Tuning a minibinder against a Desulfomicrobium HPt domain

The target is an HPt domain-containing protein from Desulfomicrobium.

Target sequence: MILRDGISPKKEYDVENSLERRVLDHLCRVYGLGLEEVRELYAIGRDTVGGTLGSLEEAQAREDWAGMADAAHMLKGTLFNMGLQELGEAARNLEMAAKEARTAEARRLHAELGLQLKEFRVPAAGA

Starting binder sequence: MNLEELIKAKKKKNKEAFLKFLLTLAYLIMKRAKKDGNQQAYDKMRDFIKNFLSEKNDDYDEIVDDIIEFIEDYKKSQ

Modelled complex:
């Protein structure tokens, strides 16, 4: 008789629950691509998200809400194509808030989205 | 270059990065289709990439939409 607690499902996300893993799994599964092939694609997508997050930050700092909507629109498309569905929907909500001049909501959504995408942010120049 | 021109240049850079992502994906799908012997998918991707490279398209958003639509059709056919 085997006496097991039989319970490791909580740990199945500890190491491989990163956004990177989700994106790699999506690209491999949906497009039938091998992991080596998708690593290059992931790097391009990661850099695209990072650049777009930088544009969001700069647009908000200038109170350029049209620019924020444009950056959010690009972020939305990139995240959807990387298979990050719920994050793409969050970017859509940000885009709509910015377009509709709901500026307090746009700031809040941007802050929340930035925390969720922290792994993709490019460090600011300098210290 | 003034601030408005810098903002416009960064927007273009972001669009070019996304286009690079989509074209890279289309290229990998084409290579996989050839490796797998899926001649129909290979021909469609090859012709799409060839047409894109040989035509001058001024509407960046239209180009991106066309690539996305083509990739989505490929996914549905798998």

All structures and outcomes here come from comparing computed models, not from measurement.

What does p.Ala17Leu/p.Phe21His, in the binder's first helix, do to the starting design? Predicted binding is far weaker, and the parent sequence stays. Ala17 touches target Thr48, while Phe21 lies against target Leu41, Ile44, Gly45 and Met82. The variant cannot be placed reliably. Polar histidine may suit that greasy patch poorly, or leucine may crowd its neighbours.

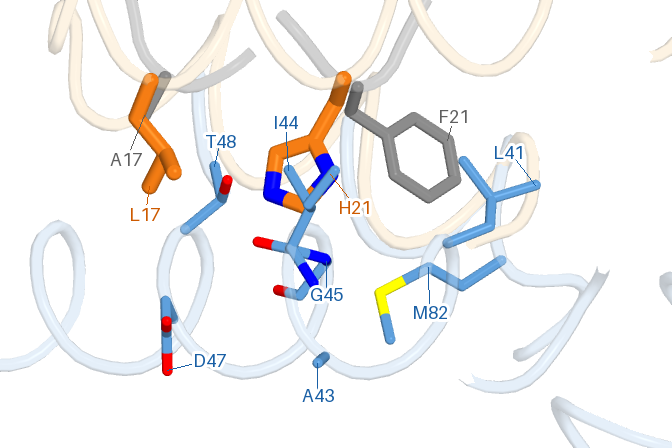
p.Ala17Leu/p.Phe21His overlaid on the parent pose near target Leu41, Ile44 and Thr48, with old side chains gray, new ones orange and target residues blue. These views use one predicted model apiece and draw its polar contacts as dashes; some don't hold up in repeat predictions, and the text doesn't count them.

How does p.Ile71Leu, in the third helix, fare? It ranks lower and is dropped. Ile71 rests on target Tyr31, and the variant has no dependable binding mode. Both side chains are equally large, so their different branching may matter in this setting.

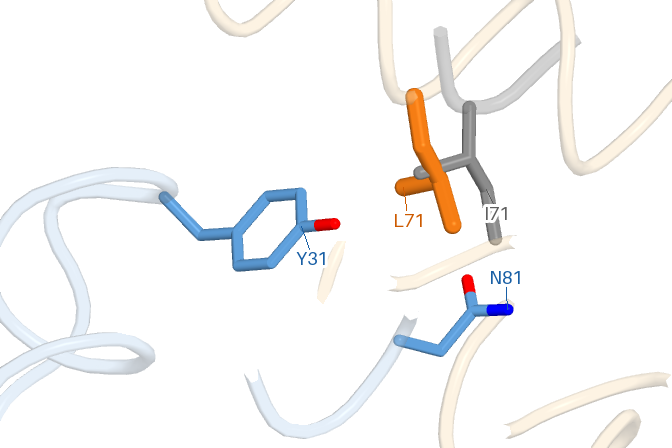
p.Ile71Leu overlaid on the parent pose beside target Tyr31 and Asn81.

What follows from p.Ile7Lys/p.Phe18Tyr/p.Asp61Arg? This step is expected to reduce affinity greatly and is discarded. In the parent sequence, Ile7 meets target Arg62, Phe18 covers target Met74, Gly77, Thr78 and Asn81, and Asp61 has no lasting contact. The new arrangement is uncertain. Lysine might repel the target's arginine, but no mutation is isolated.

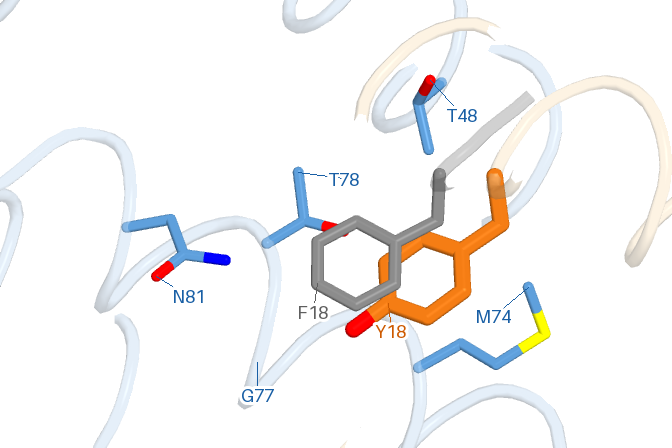
p.Phe18Tyr among target Met74, Gly77, Thr78 and Asn81.

How does p.Asn14Asp/p.Phe18Gly/p.Phe21Gln compare? It ranks far lower, leaving the parent sequence unchanged. Asn14 hydrogen-bonds to target Ser55, and the two phenylalanines supply broad nonpolar contact. No convincing complex emerges, plausibly because both rings are gone and glycine can loosen a helix.

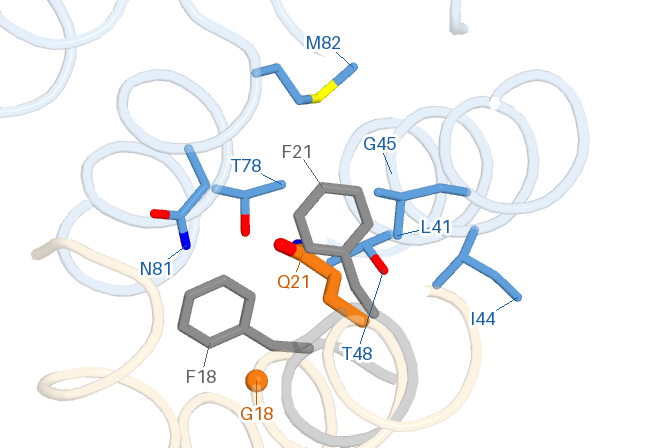
p.Phe18Gly/p.Phe21Gln facing target Leu41, Ile44, Thr78 and Asn81.

What about p.Phe18Tyr/p.Phe48Leu? The pair is expected to enhance affinity and becomes the parent sequence. Of the old ring's partners, Tyr18 keeps only target Met74, while binder position 48, in the second helix, has no consistent contact before or after. Binder Lys11 moves its salt bridge from target Asp70 to Asp64, and binder Asn14 switches from target Ser55 to Thr52. The first helix may be settling differently, though neither mutation can claim the gain alone.

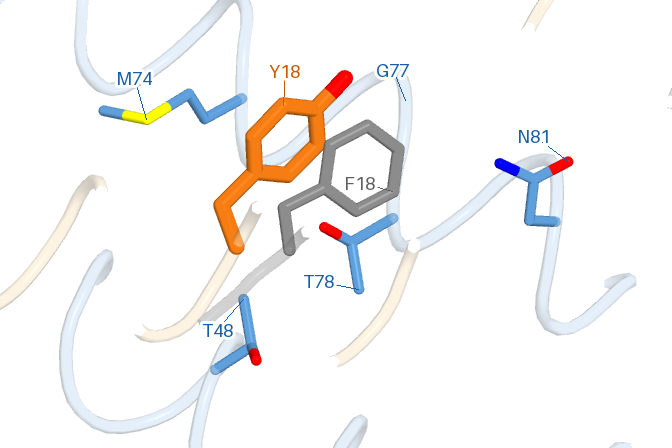
p.Phe18Tyr with target Thr48, Met74 and Gly77.

Where does p.Arg32Phe/p.Glu72Asp rank? Far lower, so it is set aside. Arg32 hydrogen-bonds to the backbone of target Gly32, in a loop, whereas Glu72 has no regular partner. The variant's position is unresolved, perhaps because a phenylalanine side chain cannot donate that bond.

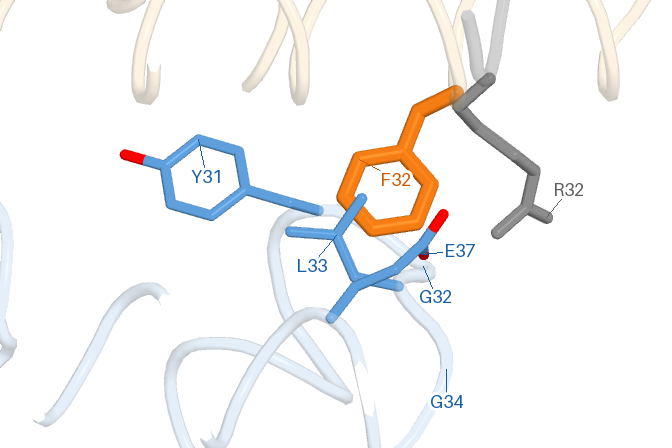
p.Arg32Phe overlaid on the parent pose near target Tyr31, Gly32 and Leu33.

What is the effect of p.Tyr18Phe/p.Lys20Ile? It is predicted to be very damaging and is not kept. Tyr18 and Lys20 touch target Met74 and Ile44 respectively, and their replacements yield no trustworthy complex. Either the hydroxyl or lysine's long, flexible chain could matter.

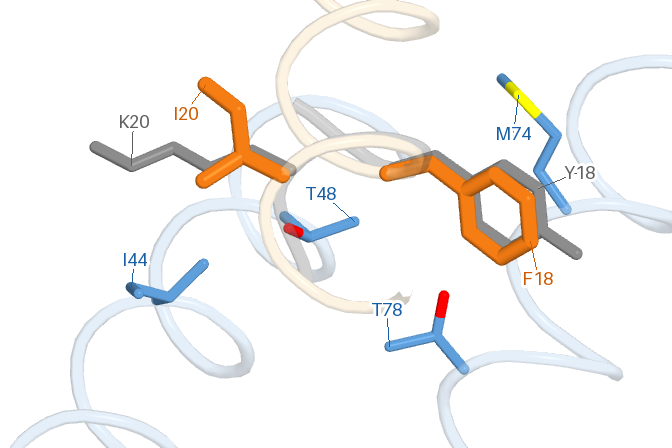
p.Tyr18Phe/p.Lys20Ile beside target Ile44, Thr48 and Met74.

How does p.Lys20Met/p.Glu72Leu do? This variant is expected to be a much weaker binder and is dropped. It alters the residue lying on target Ile44 and removes two charges, leaving the docking uncertain. A second setback involving Lys20 suggests that lysine is useful, although each came with another mutation.

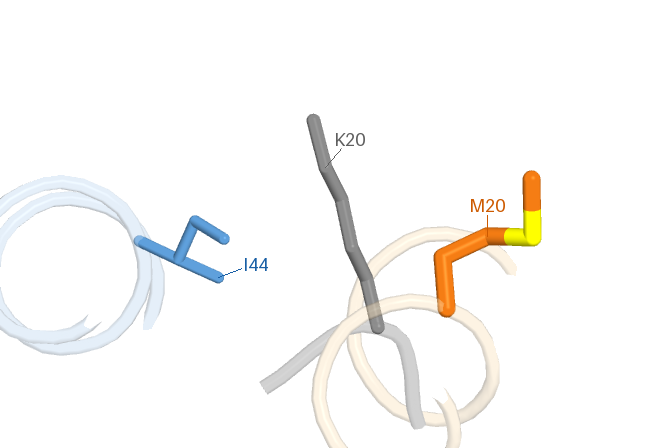
p.Lys20Met overlaid on the parent pose next to target Ile44.

What happens with p.Leu25Phe/p.Lys75Ala? Predicted binding is stronger, and both mutations carry forward. Phe25 keeps leucine's contacts with target Tyr31, Leu41 and Asn81 and also reaches Leu27. Ala75 gives up target Val30 but stays on Tyr31. Nearby, binder Ile68 gains target Gly77, while binder Ile71 gains target Asn81 and bonds through its own backbone to Tyr31. The ring may fill more space and alanine may let the third helix approach, but their shares are unknown.

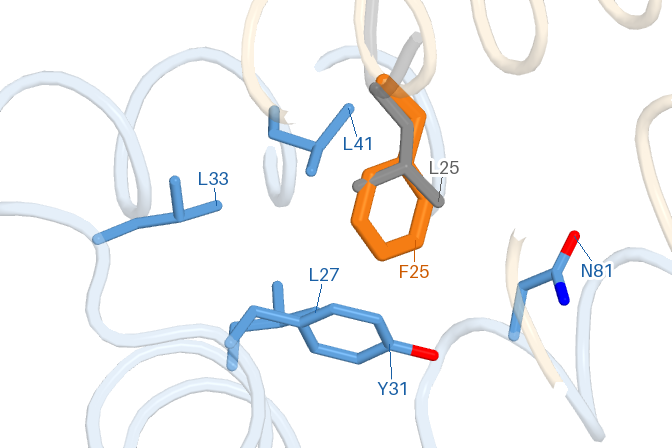
p.Leu25Phe among target Leu27, Tyr31, Leu41 and Asn81.

What does p.Phe25Lys then do? It is expected to reduce affinity sharply, so Phe25 stays. The ring's contacts give way to an unreliable model, probably because burying a charge among target Leu27, Tyr31 and Leu41 is costly.

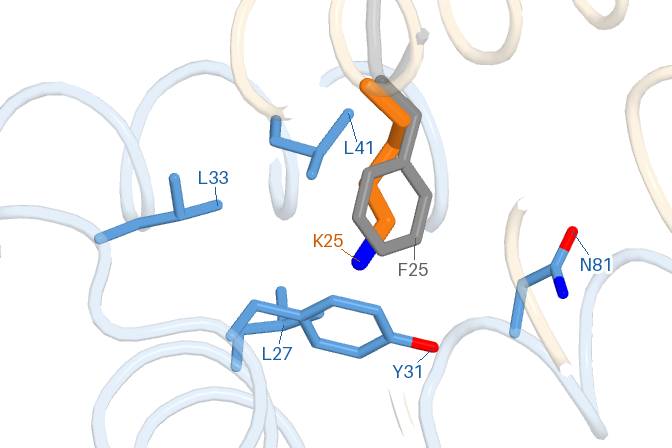
p.Phe25Lys overlaid on the parent pose near target Leu27, Tyr31 and Leu41.

How does p.Lys20Val/p.Lys31Thr compare? Predicted binding is weaker, and the parent sequence stands. Val20 only grazes target Ile44, and Thr31 loses lysine's salt bridge to target Glu37. Binder Asn14 also trades target Thr52 for Ser55. Both new side chains seem too short to hold the old partners.

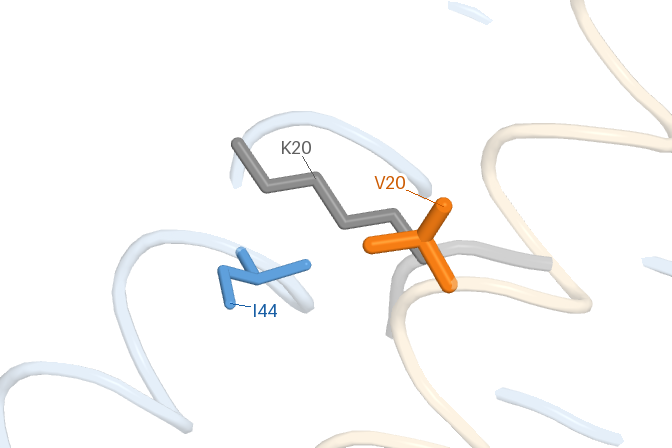
p.Lys20Val beside target Ile44.

What does p.Glu72Leu do alone? It is predicted to be advantageous and is adopted. Glutamate merely brushes target Tyr31, Phe80 and Asn81, whereas leucine settles against Phe80, a likely hydrophobic match. Binder Asn14 gains a bond to target Ser55 and loses one to the Thr52 backbone. This points to p.Lys20Met as the earlier pair's problem, although the parent sequence has since changed.

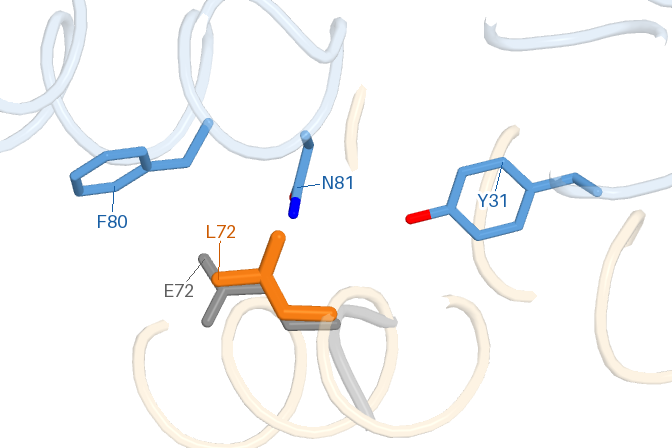
p.Glu72Leu with target Tyr31, Phe80 and Asn81.

Where does p.Lys11Tyr/p.Phe25Lys land? It ranks far lower and is discarded. Lys11 now scarcely reaches target Asp64, while Phe25 remains well packed. The variant has no clear placement, and since p.Phe25Lys was damaging alone, it probably suffices to explain this.

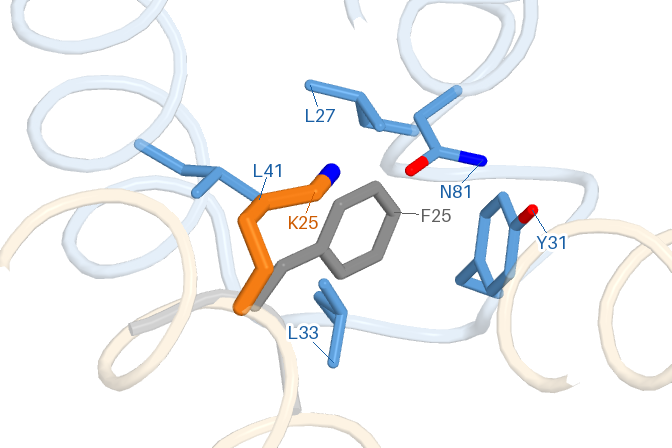
p.Phe25Lys overlaid on the parent pose among target Leu27, Tyr31, Leu41 and Asn81.

What comes of p.Ile71Ala? Predicted binding is much weaker, so Ile71 remains. Its side chain lies against target Tyr31 and Asn81. With alanine the complex is poorly defined, suggesting that a methyl group cannot fill this space.

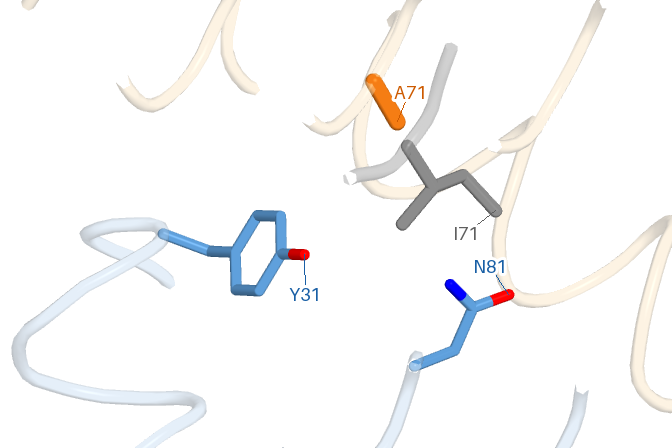
p.Ile71Ala overlaid on the parent pose beside target Tyr31 and Asn81.

And p.Arg32Pro? This step is predicted to be severely damaging and is dropped. No credible arrangement replaces the one in which arginine bonds to target Gly32. Proline, like phenylalanine, cannot donate that hydrogen bond, and it may also distort the first helix.

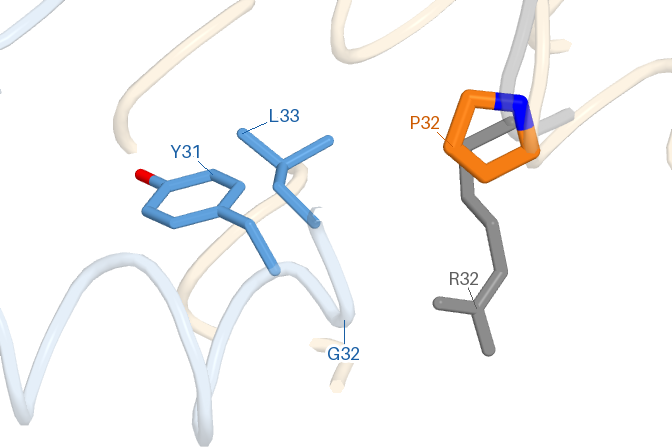
p.Arg32Pro overlaid on the parent pose at target Tyr31, Gly32 and Leu33.

How does p.Phe21Leu fare? It is expected to give a far weaker binder, so Phe21 is retained. The ring spans target Leu41, Ile44, Gly45, Thr78, Asn81 and Met82, and the leucine variant cannot be docked with confidence. Together with the histidine and glutamine variants, this suggests a need for both size and nonpolar character.

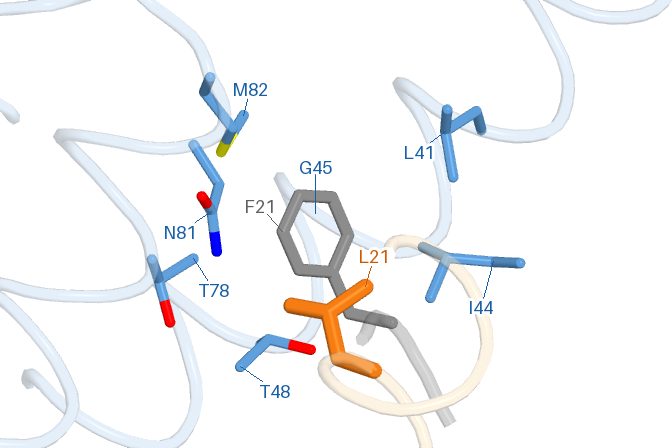
p.Phe21Leu among target Leu41, Ile44, Gly45, Thr78 and Met82.

What results from p.Ala17Arg/p.Ile68Gln/p.Ile71Leu? The combination is expected to enhance affinity and becomes the parent sequence. Arg17 keeps its backbone bond to target Thr48 and adds packing there. Gln68 preserves the contacts with target Gly77 and Asn81, and its amide adds a hydrogen bond to the latter. Leu71 retains target Asn81 and its backbone bond to Tyr31, but no longer packs against that ring. Elsewhere, binder Lys15 and Tyr18 gain target Met74 and Gly77 respectively, while binder Leu28 loses target Leu33. Because p.Ile71Leu alone ranked lower earlier, its companions or the altered background may compensate.

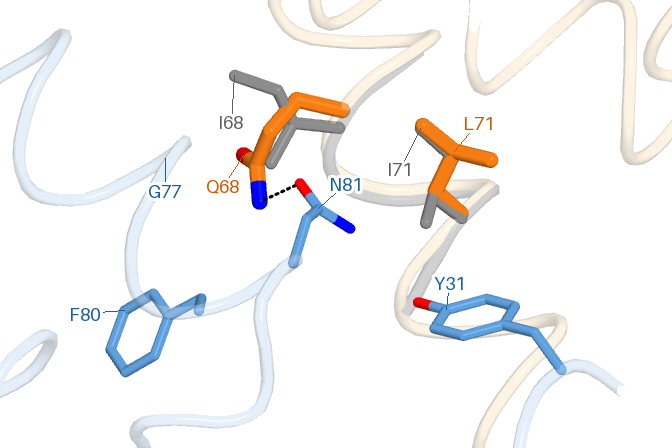
p.Ile68Gln/p.Ile71Leu near target Tyr31, Gly77 and Asn81.

What does p.Ile7Lys/p.Thr24Arg/p.Asp61Arg bring? It ranks lower and is not adopted. Arg24 and Arg61 form salt bridges with target Glu40 and Asp70 respectively. However, Arg24 loses threonine's contact with target Ile44, Lys7 hardly meets target Arg62, and binder Gln68 loses both bonds to target Asn81. The new charge pairs apparently do not repay those losses.

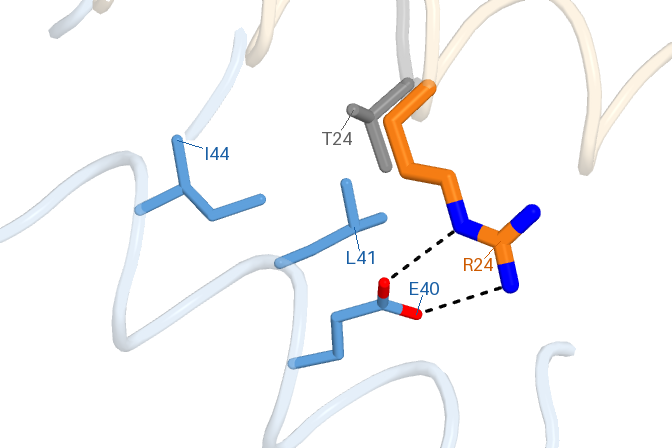
p.Thr24Arg beside target Glu40, Leu41 and Ile44.

The best design carries p.Ala17Arg/p.Phe18Tyr/p.Leu25Phe/p.Phe48Leu/p.Ile68Gln/p.Ile71Leu/p.Glu72Leu/p.Lys75Ala. Its interface is modelled with confidence, and its predicted binding is far stronger than the starting design's.

Final binder sequence: MNLEELIKAKKKKNKERYLKFLLTFAYLIMKRAKKDGNQQAYDKMRDLIKNFLSEKNDDYDEIVDDIQEFLLDYAKSQ

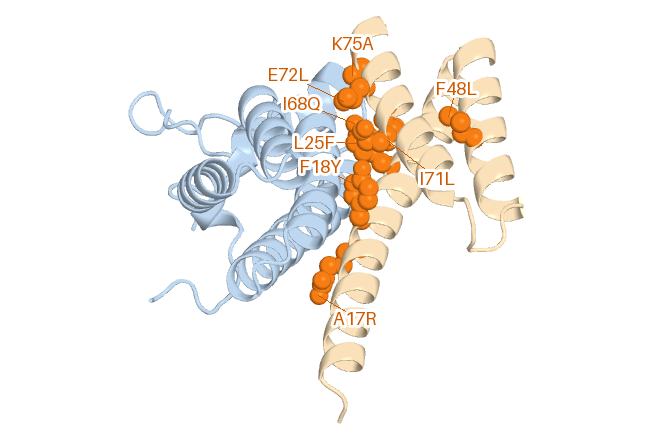
The final complex, with the target pale blue, the binder pale orange and side chains that differ from the start as orange spheres.

Against this target, the predictions favor a binder whose first helix presents large nonpolar rings: Phe21 against target Leu41, Ile44 and Met82, and Phe25 against target Leu27 and Tyr31. Around them, they favor Arg32 as a hydrogen-bond donor to target Gly32 and, less certainly, Tyr18 on target Met74 and a long Lys20 on target Ile44. In the binder's third helix, they favor a bulky aliphatic residue at 71, leucine at 72 against target Phe80, and possibly glutamine at 68 bonding to target Asn81. They disfavor smaller or polar residues at binder position 21, lysine at 25, proline at 32, alanine at 71, and salt bridges gained at the expense of existing packing and hydrogen bonds.